# Recognition of a Longimicrobium HEPN domain protein by a nanobody

The target was a SAV-6107-like HEPN domain-containing protein from Longimicrobium, and the sequence used may represent a single domain of it.

Target sequence: MNERINALIQMGRLVAHEAPDEEIAGVWENAVEAWTDASLTIRSANRRLTSAYDAGRIAVLAVVRAANLRVRAQNHHEVTLATAGLLAGGELQGMLQEFQALRLERVQIEYGWRTRASAADVERATAAVGGIMKLAAGWISTRRPLVVLVRLP

Starting nanobody: QVQLQESGGGLVQAGGSLRLSCAASRSDVRFNVANWYRQPPGMQRELVATIDFVDLTIYADSVKGRFTISRDRARNTVYLQMNSLKPEDTGVYYCNADLFFRGTYKVYEYWGQGTQVTVSS

Modelled complex:
Amino acid sequence: MNERINALIQMGRLVAHEAPDEEIAGVWENAVEAWTDASLTIRSANRRLTSAYDAGRIAVLAVVRAANLRVRAQNHHEVTLATAGLLAGGELQGMLQEFQALRLERVQIEYGWRTRASAADVERATAAVGGIMKLAAGWISTRRPLVVLVRLP
Amino acid sequence: QVQLQESGGGLVQAGGSLRLSCAASRSDVRFNVANWYRQPPGMQRELVATIDFVDLTIYADSVKGRFTISRDRARNTVYLQMNSLKPEDTGVYYCNADLFFRGTYKVYEYWGQGTQVTVSS
Repeated sequence: MNERINALIQMGRLVAHEAPDEEIAGVWENAVEAWTDASLTIRSANRRLTSAYDAGRIAVLAVVRAANLRVRAQNHHEVTLATAGLLAGGELQGMLQEFQALRLERVQIEYGWRTRASAADVERATAAVGGIMKLAAGWISTRRPLVVLVRLP
Repeated sequence: QVQLQESGGGLVQAGGSLRLSCAASRSDVRFNVANWYRQPPGMQRELVATIDFVDLTIYADSVKGRFTISRDRARNTVYLQMNSLKPEDTGVYYCNADLFFRGTYKVYEYWGQGTQVTVSS
């Protein structure tokens, strides 16, 4: 067990959680639903951007759940990303760093000093999230080979 | 080649403050996990604080409430703000980090050379 993961458990920010295969599959399905929503061109760029970030967040949560961990923290999002990066390492960890950078840019849009997301913002987010979801699905399938993951459209 | 450069050490009276900086020498790397260690005179190196890529922080009990680890992503720099300094905080402070290389998505560990902090009574 990674020492940082152990520290988060001792701080009460992560807890052990025996996750059935169906639970992991269900979490993943929610990520795919958000991903699908981000692809709906009839929605505003702001809503598509939010859906893309939700897809990435939920996909990363499925990684944490597949390791039989649950996040219990006020900064749930950050603990989820940090934990998934420590679990998977490698390319996924690197992509999560880029995802966090994009998330910080989204704060500017949501808190109102930028009035609209651009089409370029949506394309950057969907490209990053698509890559994250592909790697996350691969990691989950290797660790939990009986989990049936809904395919990305 | 990547190097970690510490700065901001020096001599300060008890109750004073110092801010240490640790900068990565290349713009194509980012801090994955950054740590401050210190080595008091005649003692072994000990962890002081750690921060990761999502700004989650952990502190040694001896510095909790007095020290703050932070980062500036634009300057690619990690800081240690040290307030209410005590003589027992005296030592060489080392920056240690896992640096993420953007082109390859690989992570490697680096150590700085250290910076002296001396707190007089």

The site was largely helical, bringing together the target's N-terminal helix, around R4, A7 and L8, and helical segments running from E78 to Q100. The nanobody, a 121-residue binder, met it mainly through its three variable loops, CDR1, CDR2 and CDR3. Residues are numbered sequentially along each chain, not by an antibody convention.

All structures and binding changes described here were computed, and none was measured in the laboratory. Each design was made from, and compared with, the best design up to that point, called the baseline.

## 1. F100K

The binder's F100, in CDR3, lay against the target's G94 and Q97. The design bearing F100K was predicted to hold the target far better than the starting nanobody, and it became the baseline.

The lysine kept both contacts and added a salt bridge to the target's E98, which the binder's R30 and R102 gave up. In CDR1, the F31 backbone gained a hydrogen bond to the target's Q97, and N32 gained bonds to the target's Q93. Lysine probably suited this position because its hydrocarbon stem could lie along the helix while its charged tip reached the acid.

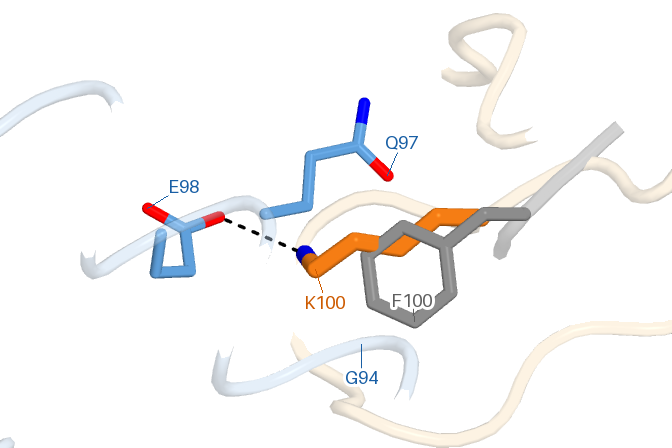
F100K beside the target's G94, Q97 and E98, with the old side chain in gray, the new one in orange and target residues in blue. Each close-up shows one of several predicted models, with close polar atoms joined by dashes; the discussion ignores those that don't recur across predictions.

## 2. D52S and Y105E

The binder's D52, in CDR2, formed a salt bridge with the target's R4. Y105, in CDR3, rested on the target's E91, G94, M95 and E98, with a backbone hydrogen bond to G94. The variant with D52S and Y105E was predicted to associate far less readily than the baseline and was discarded.

No reliable pose emerged. Placing a glutamate between two target glutamates, while removing an aromatic ring from M95, was plausibly costly, but its effect could not be separated from that of the serine.

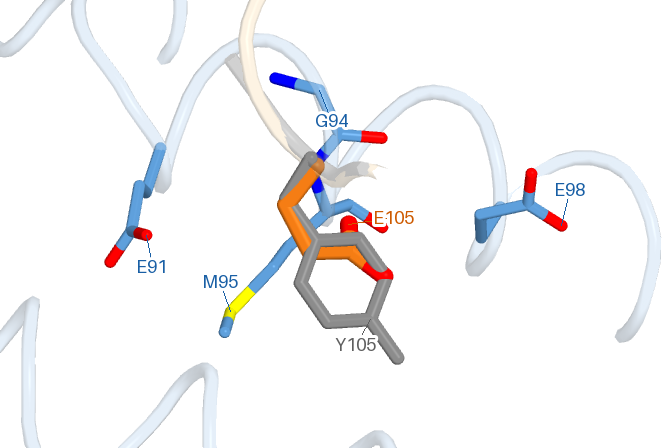
Y105E laid onto the earlier design's pose, near the target's E91, G94, M95 and E98.

## 3. L56N

The binder's L56, in CDR2, made a nonpolar contact with the target's L8. L56N brought a loss of predicted affinity, and the leucine stayed.

The asparagine hydrogen-bonded to the target's R13 instead. The target's R4 also changed partners, leaving the binder's T50 and D52 for N35. The new polar bond apparently did not repay the lost packing and the accompanying rearrangement.

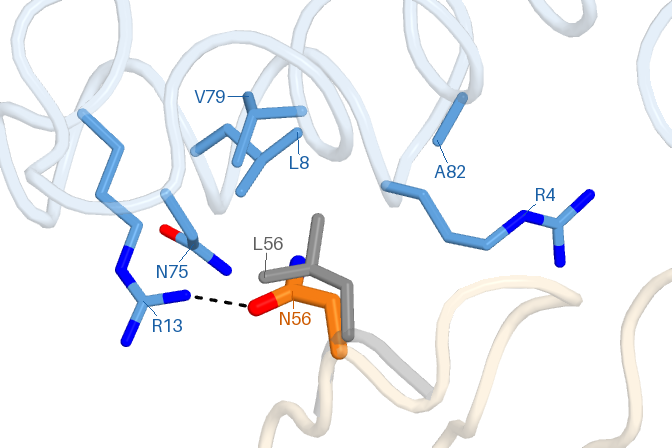
L56N with the target's R4, L8, R13, N75, V79 and A82.

## 4. T57L

The neighbouring CDR2 residue, T57, had no consistent contact with the target. T57L made for a better binder in the prediction and was carried into the baseline.

The leucine only grazed the target's M11, and the binder's T50 lost its hydrogen bond to the target's R4. These contacts did not explain the gain, which may have come from an effect on the loop's shape.

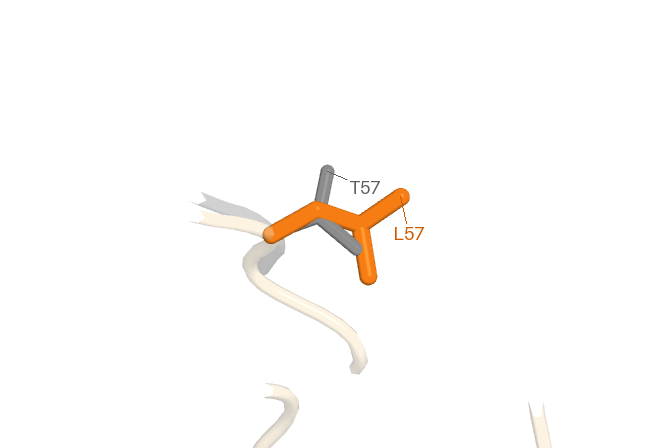
T57L, with no target residue near enough to be drawn.

## 5. N32R and N35T

The binder's N32, in CDR1, lay against the target's Q93 and Q97, hydrogen-bonding to both and to the Q93 backbone. N35, also in CDR1, just brushed the target's R4. With N32R and N35T together, predicted affinity fell far below the baseline, and neither was kept.

The complex could not be modelled with confidence. A long arginine may have been unable to fit where a compact residue had joined the glutamines, although N35T could also have contributed.

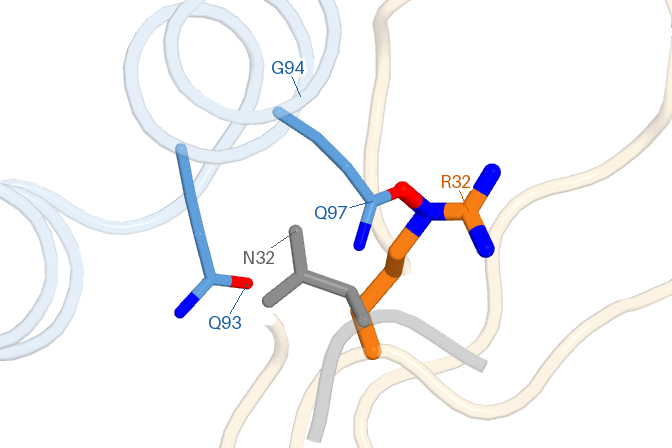
N32R beside the target's Q93, G94 and Q97.

## 6. F53L

The binder's F53, in CDR2, sat against the target's L81, L96, Q97 and Q100. Versus the baseline, F53L was predicted to bind far worse, and it was rejected.

No dependable pose was found. Leucine preserved the nonpolar character of the position, so the size and flat face of the phenyl ring probably mattered as well.

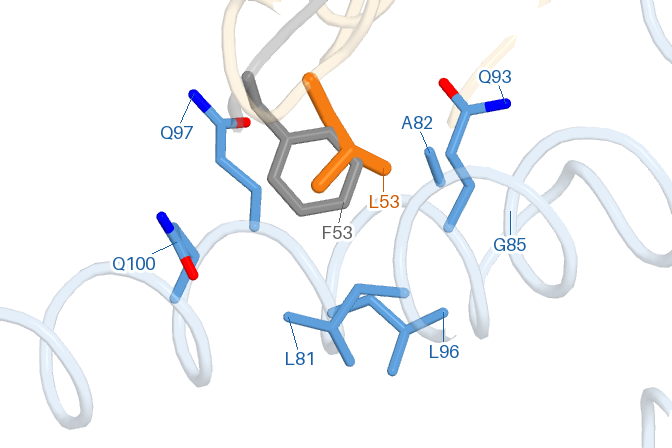
F53L among the target's L81, A82, G85, Q93, L96, Q97 and Q100.

## 7. L56G

In the current baseline, the binder's L56 touched the target's L8 and V79. The design bearing L56G was expected to hold the target less well and was set aside.

Glycine made no lasting contact. The binder's F53 gained the target's A82, but V54 lost the target's L81 and K100 lost the target's Q97. Together with L56N, this suggested that the position needed nonpolar bulk to cover L8 and V79.

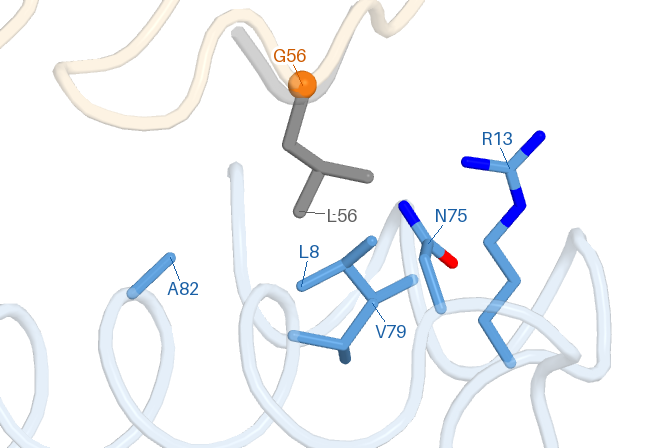
L56G with the target's L8, R13, N75, V79 and A82.

## 8. D52T and K106G

By this stage the binder's D52 no longer paired with the target's R4 and only skimmed A82. K106, in CDR3, lay at the margin of the target's E91. The variant with D52T and K106G was predicted to associate more readily, and both replacements entered the baseline.

T52 settled against the target's A82, while G106 lightly touched the target's G90 and E91. The framework residue Y37 gained a hydrogen bond to the target's R4, whereas I58 lost the target's A7 and Y105 lost the target's E98. Threonine may have suited an alanine neighbour better than an unpaired acid did, and glycine may have relaxed CDR3, but neither was tested alone.

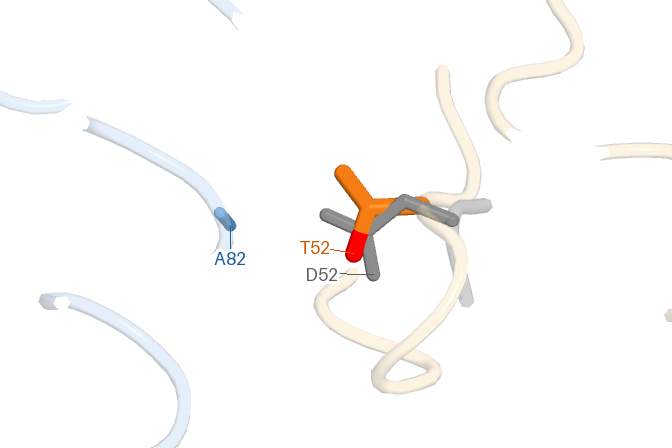
D52T beside the target's A82.

## 9. N32S and R102P

The binder's N32 still bonded to the target's Q93 and Q97, while R102, in CDR3, had no persistent partner. Combining N32S and R102P left predicted affinity about level, so the baseline stood.

Serine kept hydrogen bonds to both glutamines but lost the packing and the bond to the Q93 backbone. Proline made no regular contact. Elsewhere, gains such as the binder's V33 on the target's L86 came with losses such as the binder's F53 on the target's Q100. A small polar residue seemed sufficient at position 32.

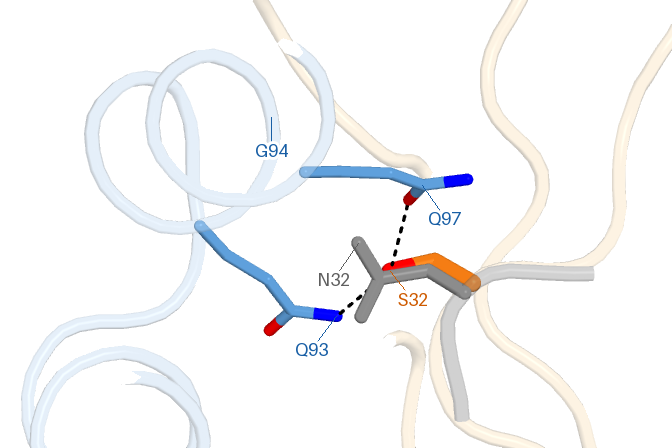
N32S beside the target's Q93, G94 and Q97.

## 10. F53H

The binder's F53 remained against the target's L81, L96, Q97 and Q100. F53H made for a far worse binder in the model and was not retained.

The pose shifted. Histidine left the two leucines, lying against the target's Q97 and E98 and hydrogen-bonding to E98. The binder's R45 gained a salt bridge with the target's E3, but CDR1 lost the bonds from F31 to the target's Q97 and from N32 to the target's Q93. A smaller, polar ring seemed unable to anchor the binder on the leucine patch.

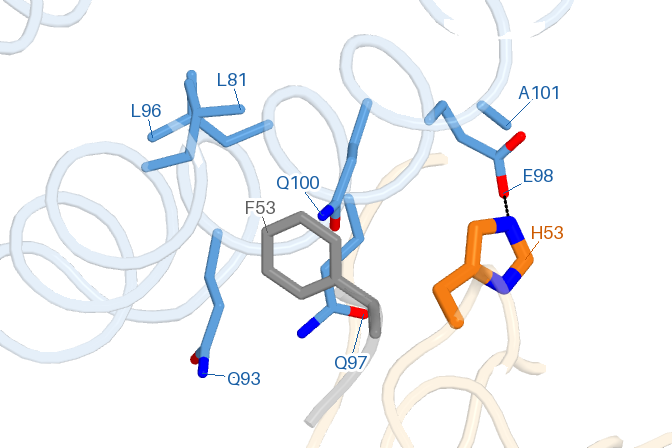
F53H with the target's L81, Q93, L96, Q97, E98, Q100 and A101.

## 11. L57T and D98F

The binder's L57 grazed the target's M11, and its D98, in CDR3, hydrogen-bonded to the target's Q93. With L57T and D98F, predicted affinity was lowered, and the pair was dropped.

T57 still brushed M11, F98 made only slight contact with Q93, and the binder's V54 lost the target's L81. Phenylalanine could not supply the aspartate's hydrogen bond, but L57T also undid an earlier gain, so either replacement could have been responsible.

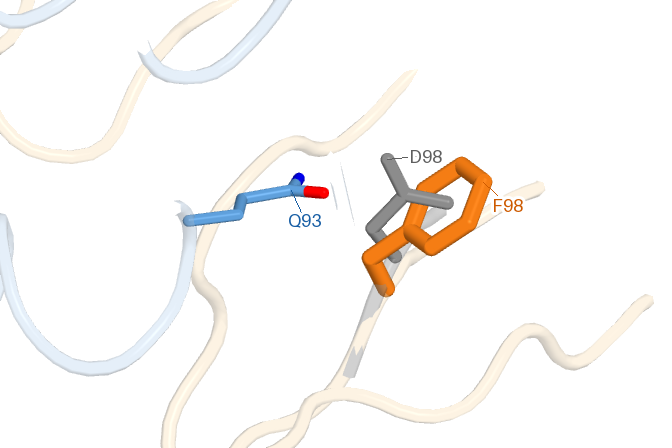
D98F beside the target's Q93.

## 12. F53I

This design again replaced the binder's ring that covered the target's L81, L96, Q97 and Q100. Versus the baseline, F53I was computed to bind far worse, and phenylalanine stayed.

The model gave no trustworthy pose. Isoleucine, like leucine, probably lacked the breadth to span these residues, while histidine had shown that a ring alone was not enough.

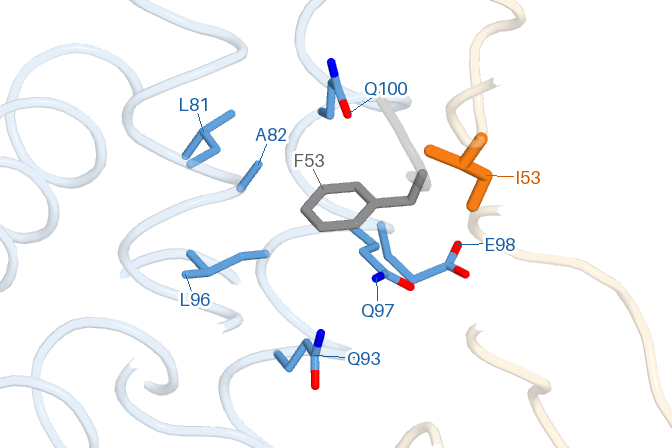
F53I among the target's L81, A82, Q93, L96, Q97, E98 and Q100.

## 13. N32S

Here the binder's N32, partner to the target's Q93 and Q97, was replaced alone. The design bearing N32S was predicted to hold the target about as well as the baseline, which was unchanged.

Serine again bonded to both glutamines. The binder's V33, F53 and V54 gained contacts with the target's L86, Q93 and A82, respectively, perhaps offsetting what the shorter side chain gave up.

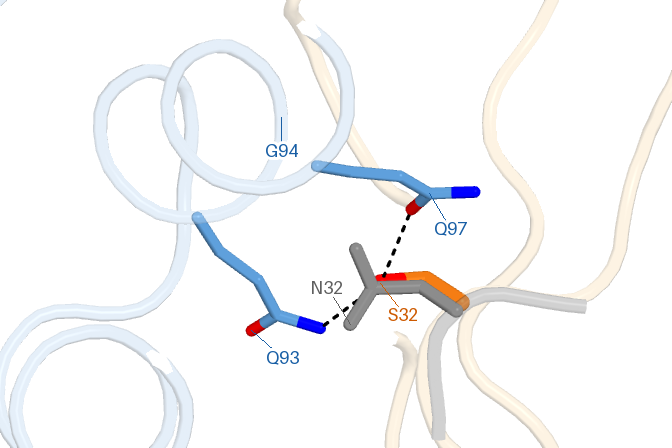
The lone N32S replacement with the target's Q93, G94 and Q97.

## 14. F101W

The binder's F101, in CDR3, did not consistently reach the target. The F101W variant was expected to associate about as readily as the baseline and was not adopted.

Tryptophan found no stable partner either. Extra aromatic surface presumably offered little when it had nothing to lie against.

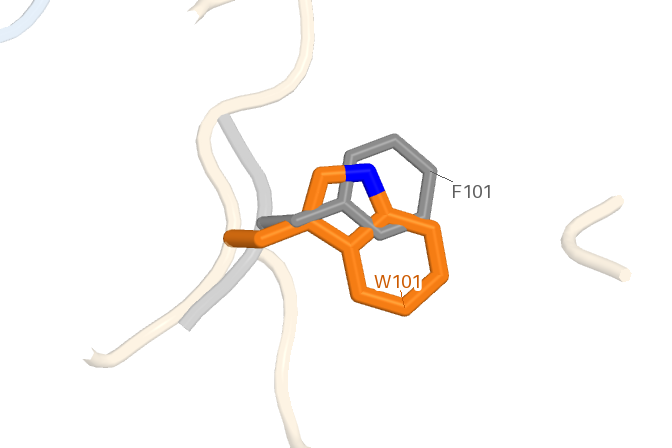
F101W, with no target residue within drawing range.

## 15. R102P

The binder's R102 had lost its salt bridge with the target's E98 in design 1 and remained unengaged. R102P alone gave roughly equal predicted affinity and was not carried forward.

Proline also stayed clear of the target, although the binder's K100 lost its packing on the target's Q97. As in design 9, the loop appeared to tolerate both the lost charge and the stiffer backbone.

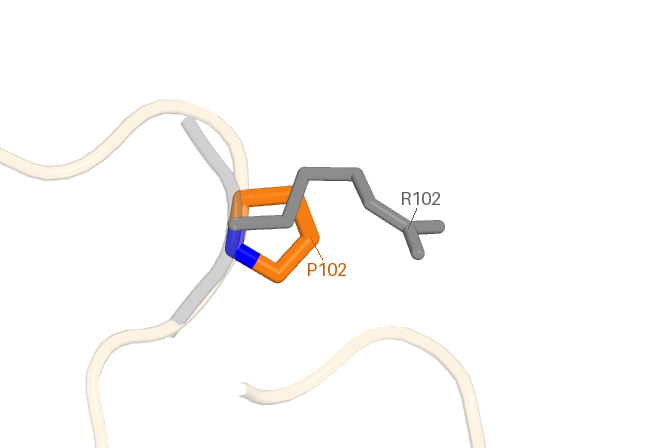
R102P, with no target residue close enough to show.

## 16. I58A

The binder's I58, in CDR2, now pressed against the target's R4, L8 and M11. I58A made for a far worse predicted binder and was rejected.

Alanine reached only the target's A7. The binder's Y37 lost its bond to the target's R4, and V54 lost the target's L81. New contacts elsewhere, including the binder's L56 on the target's R13, did not compensate. The isoleucine's bulk had probably seated the binder against the N-terminal helix.

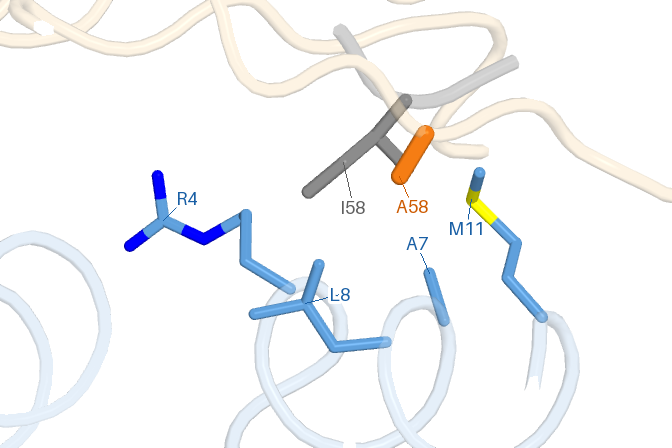
I58A with the target's R4, A7, L8 and M11.

## 17. T50W and F53I

In CDR2, the binder's T50 rested on the target's R4, and F53 on the target's L81, L96, Q97 and Q100. With T50W and F53I, predicted affinity was lowered by a large margin, and the baseline stood.

W50 reached the target's R4, L8 and L86. I53 touched the target's A82, L96 and Q97 but missed L81 and Q100. The binder's Y37, L47 and L56 lost their contacts with the target's R4, E3 and L8, respectively. Since F53I alone had fared very poorly, the result showed only that tryptophan did not rescue it.

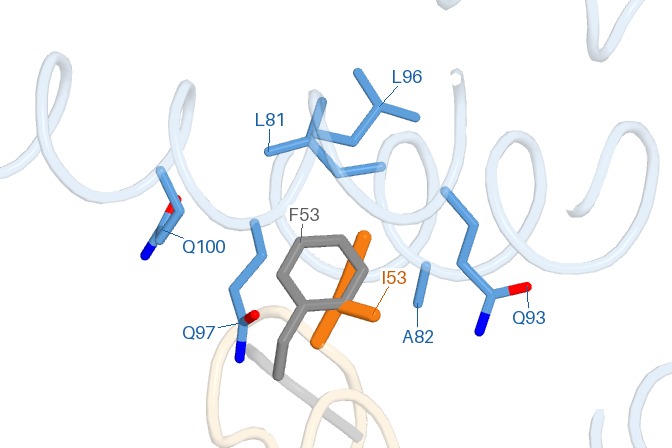
F53I, from the design also carrying T50W, among the target's L81, A82, Q93, L96, Q97 and Q100.

## What the target asked of a binder

The best design overall was design 8, which carried D52T, T57L, F100K and K106G. Its interface was modelled with confidence, and it was predicted to bind far better than the starting nanobody.

Final nanobody: QVQLQESGGGLVQAGGSLRLSCAASRSDVRFNVANWYRQPPGMQRELVATITFVDLLIYADSVKGRFTISRDRARNTVYLQMNSLKPEDTGVYYCNADLKFRGTYGVYEYWGQGTQVTVSS

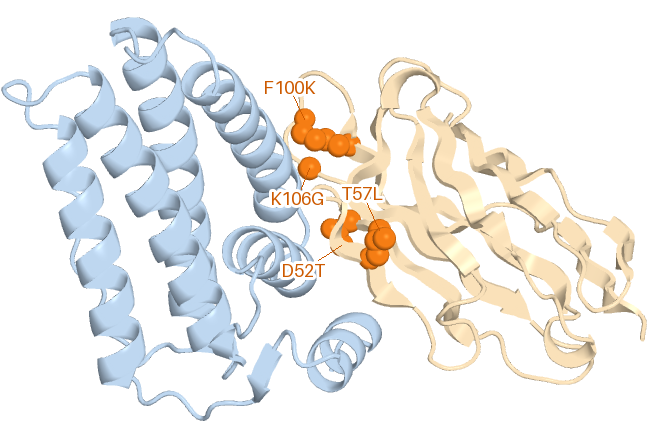
The final complex, with the target in pale blue, the binder in pale orange and the side chains that differ from the start as orange spheres.

The predictions favored a nonpolar core in CDR2: phenylalanine at binder position 53 over the target's L81 and L96, leucine at 56 on the target's L8 and V79, and isoleucine at 58 against the target's R4, L8 and M11. Leucine at 57 also helped, for reasons the contacts left unclear. T52 and G106 were favored as a pair.

Around that core, the models favored matched polar groups. Lysine at binder position 100, paired with the target's E98, gave the largest predicted gain, and either asparagine or serine at 32 served the target's Q93 and Q97. The best design also used its N35 and Y37 to bond with the target's R4, D98 to bond with the target's Q93, and Y105 to cover the target's E91 and M95, though none of these was varied alone.

The replacements tried at binder positions 101 and 102 made little difference. The predictions argued against smaller or more polar side chains at 53, 56 and 58 and, less certainly because they came in pairs, against arginine at 32, glutamate at 105 and phenylalanine at 98.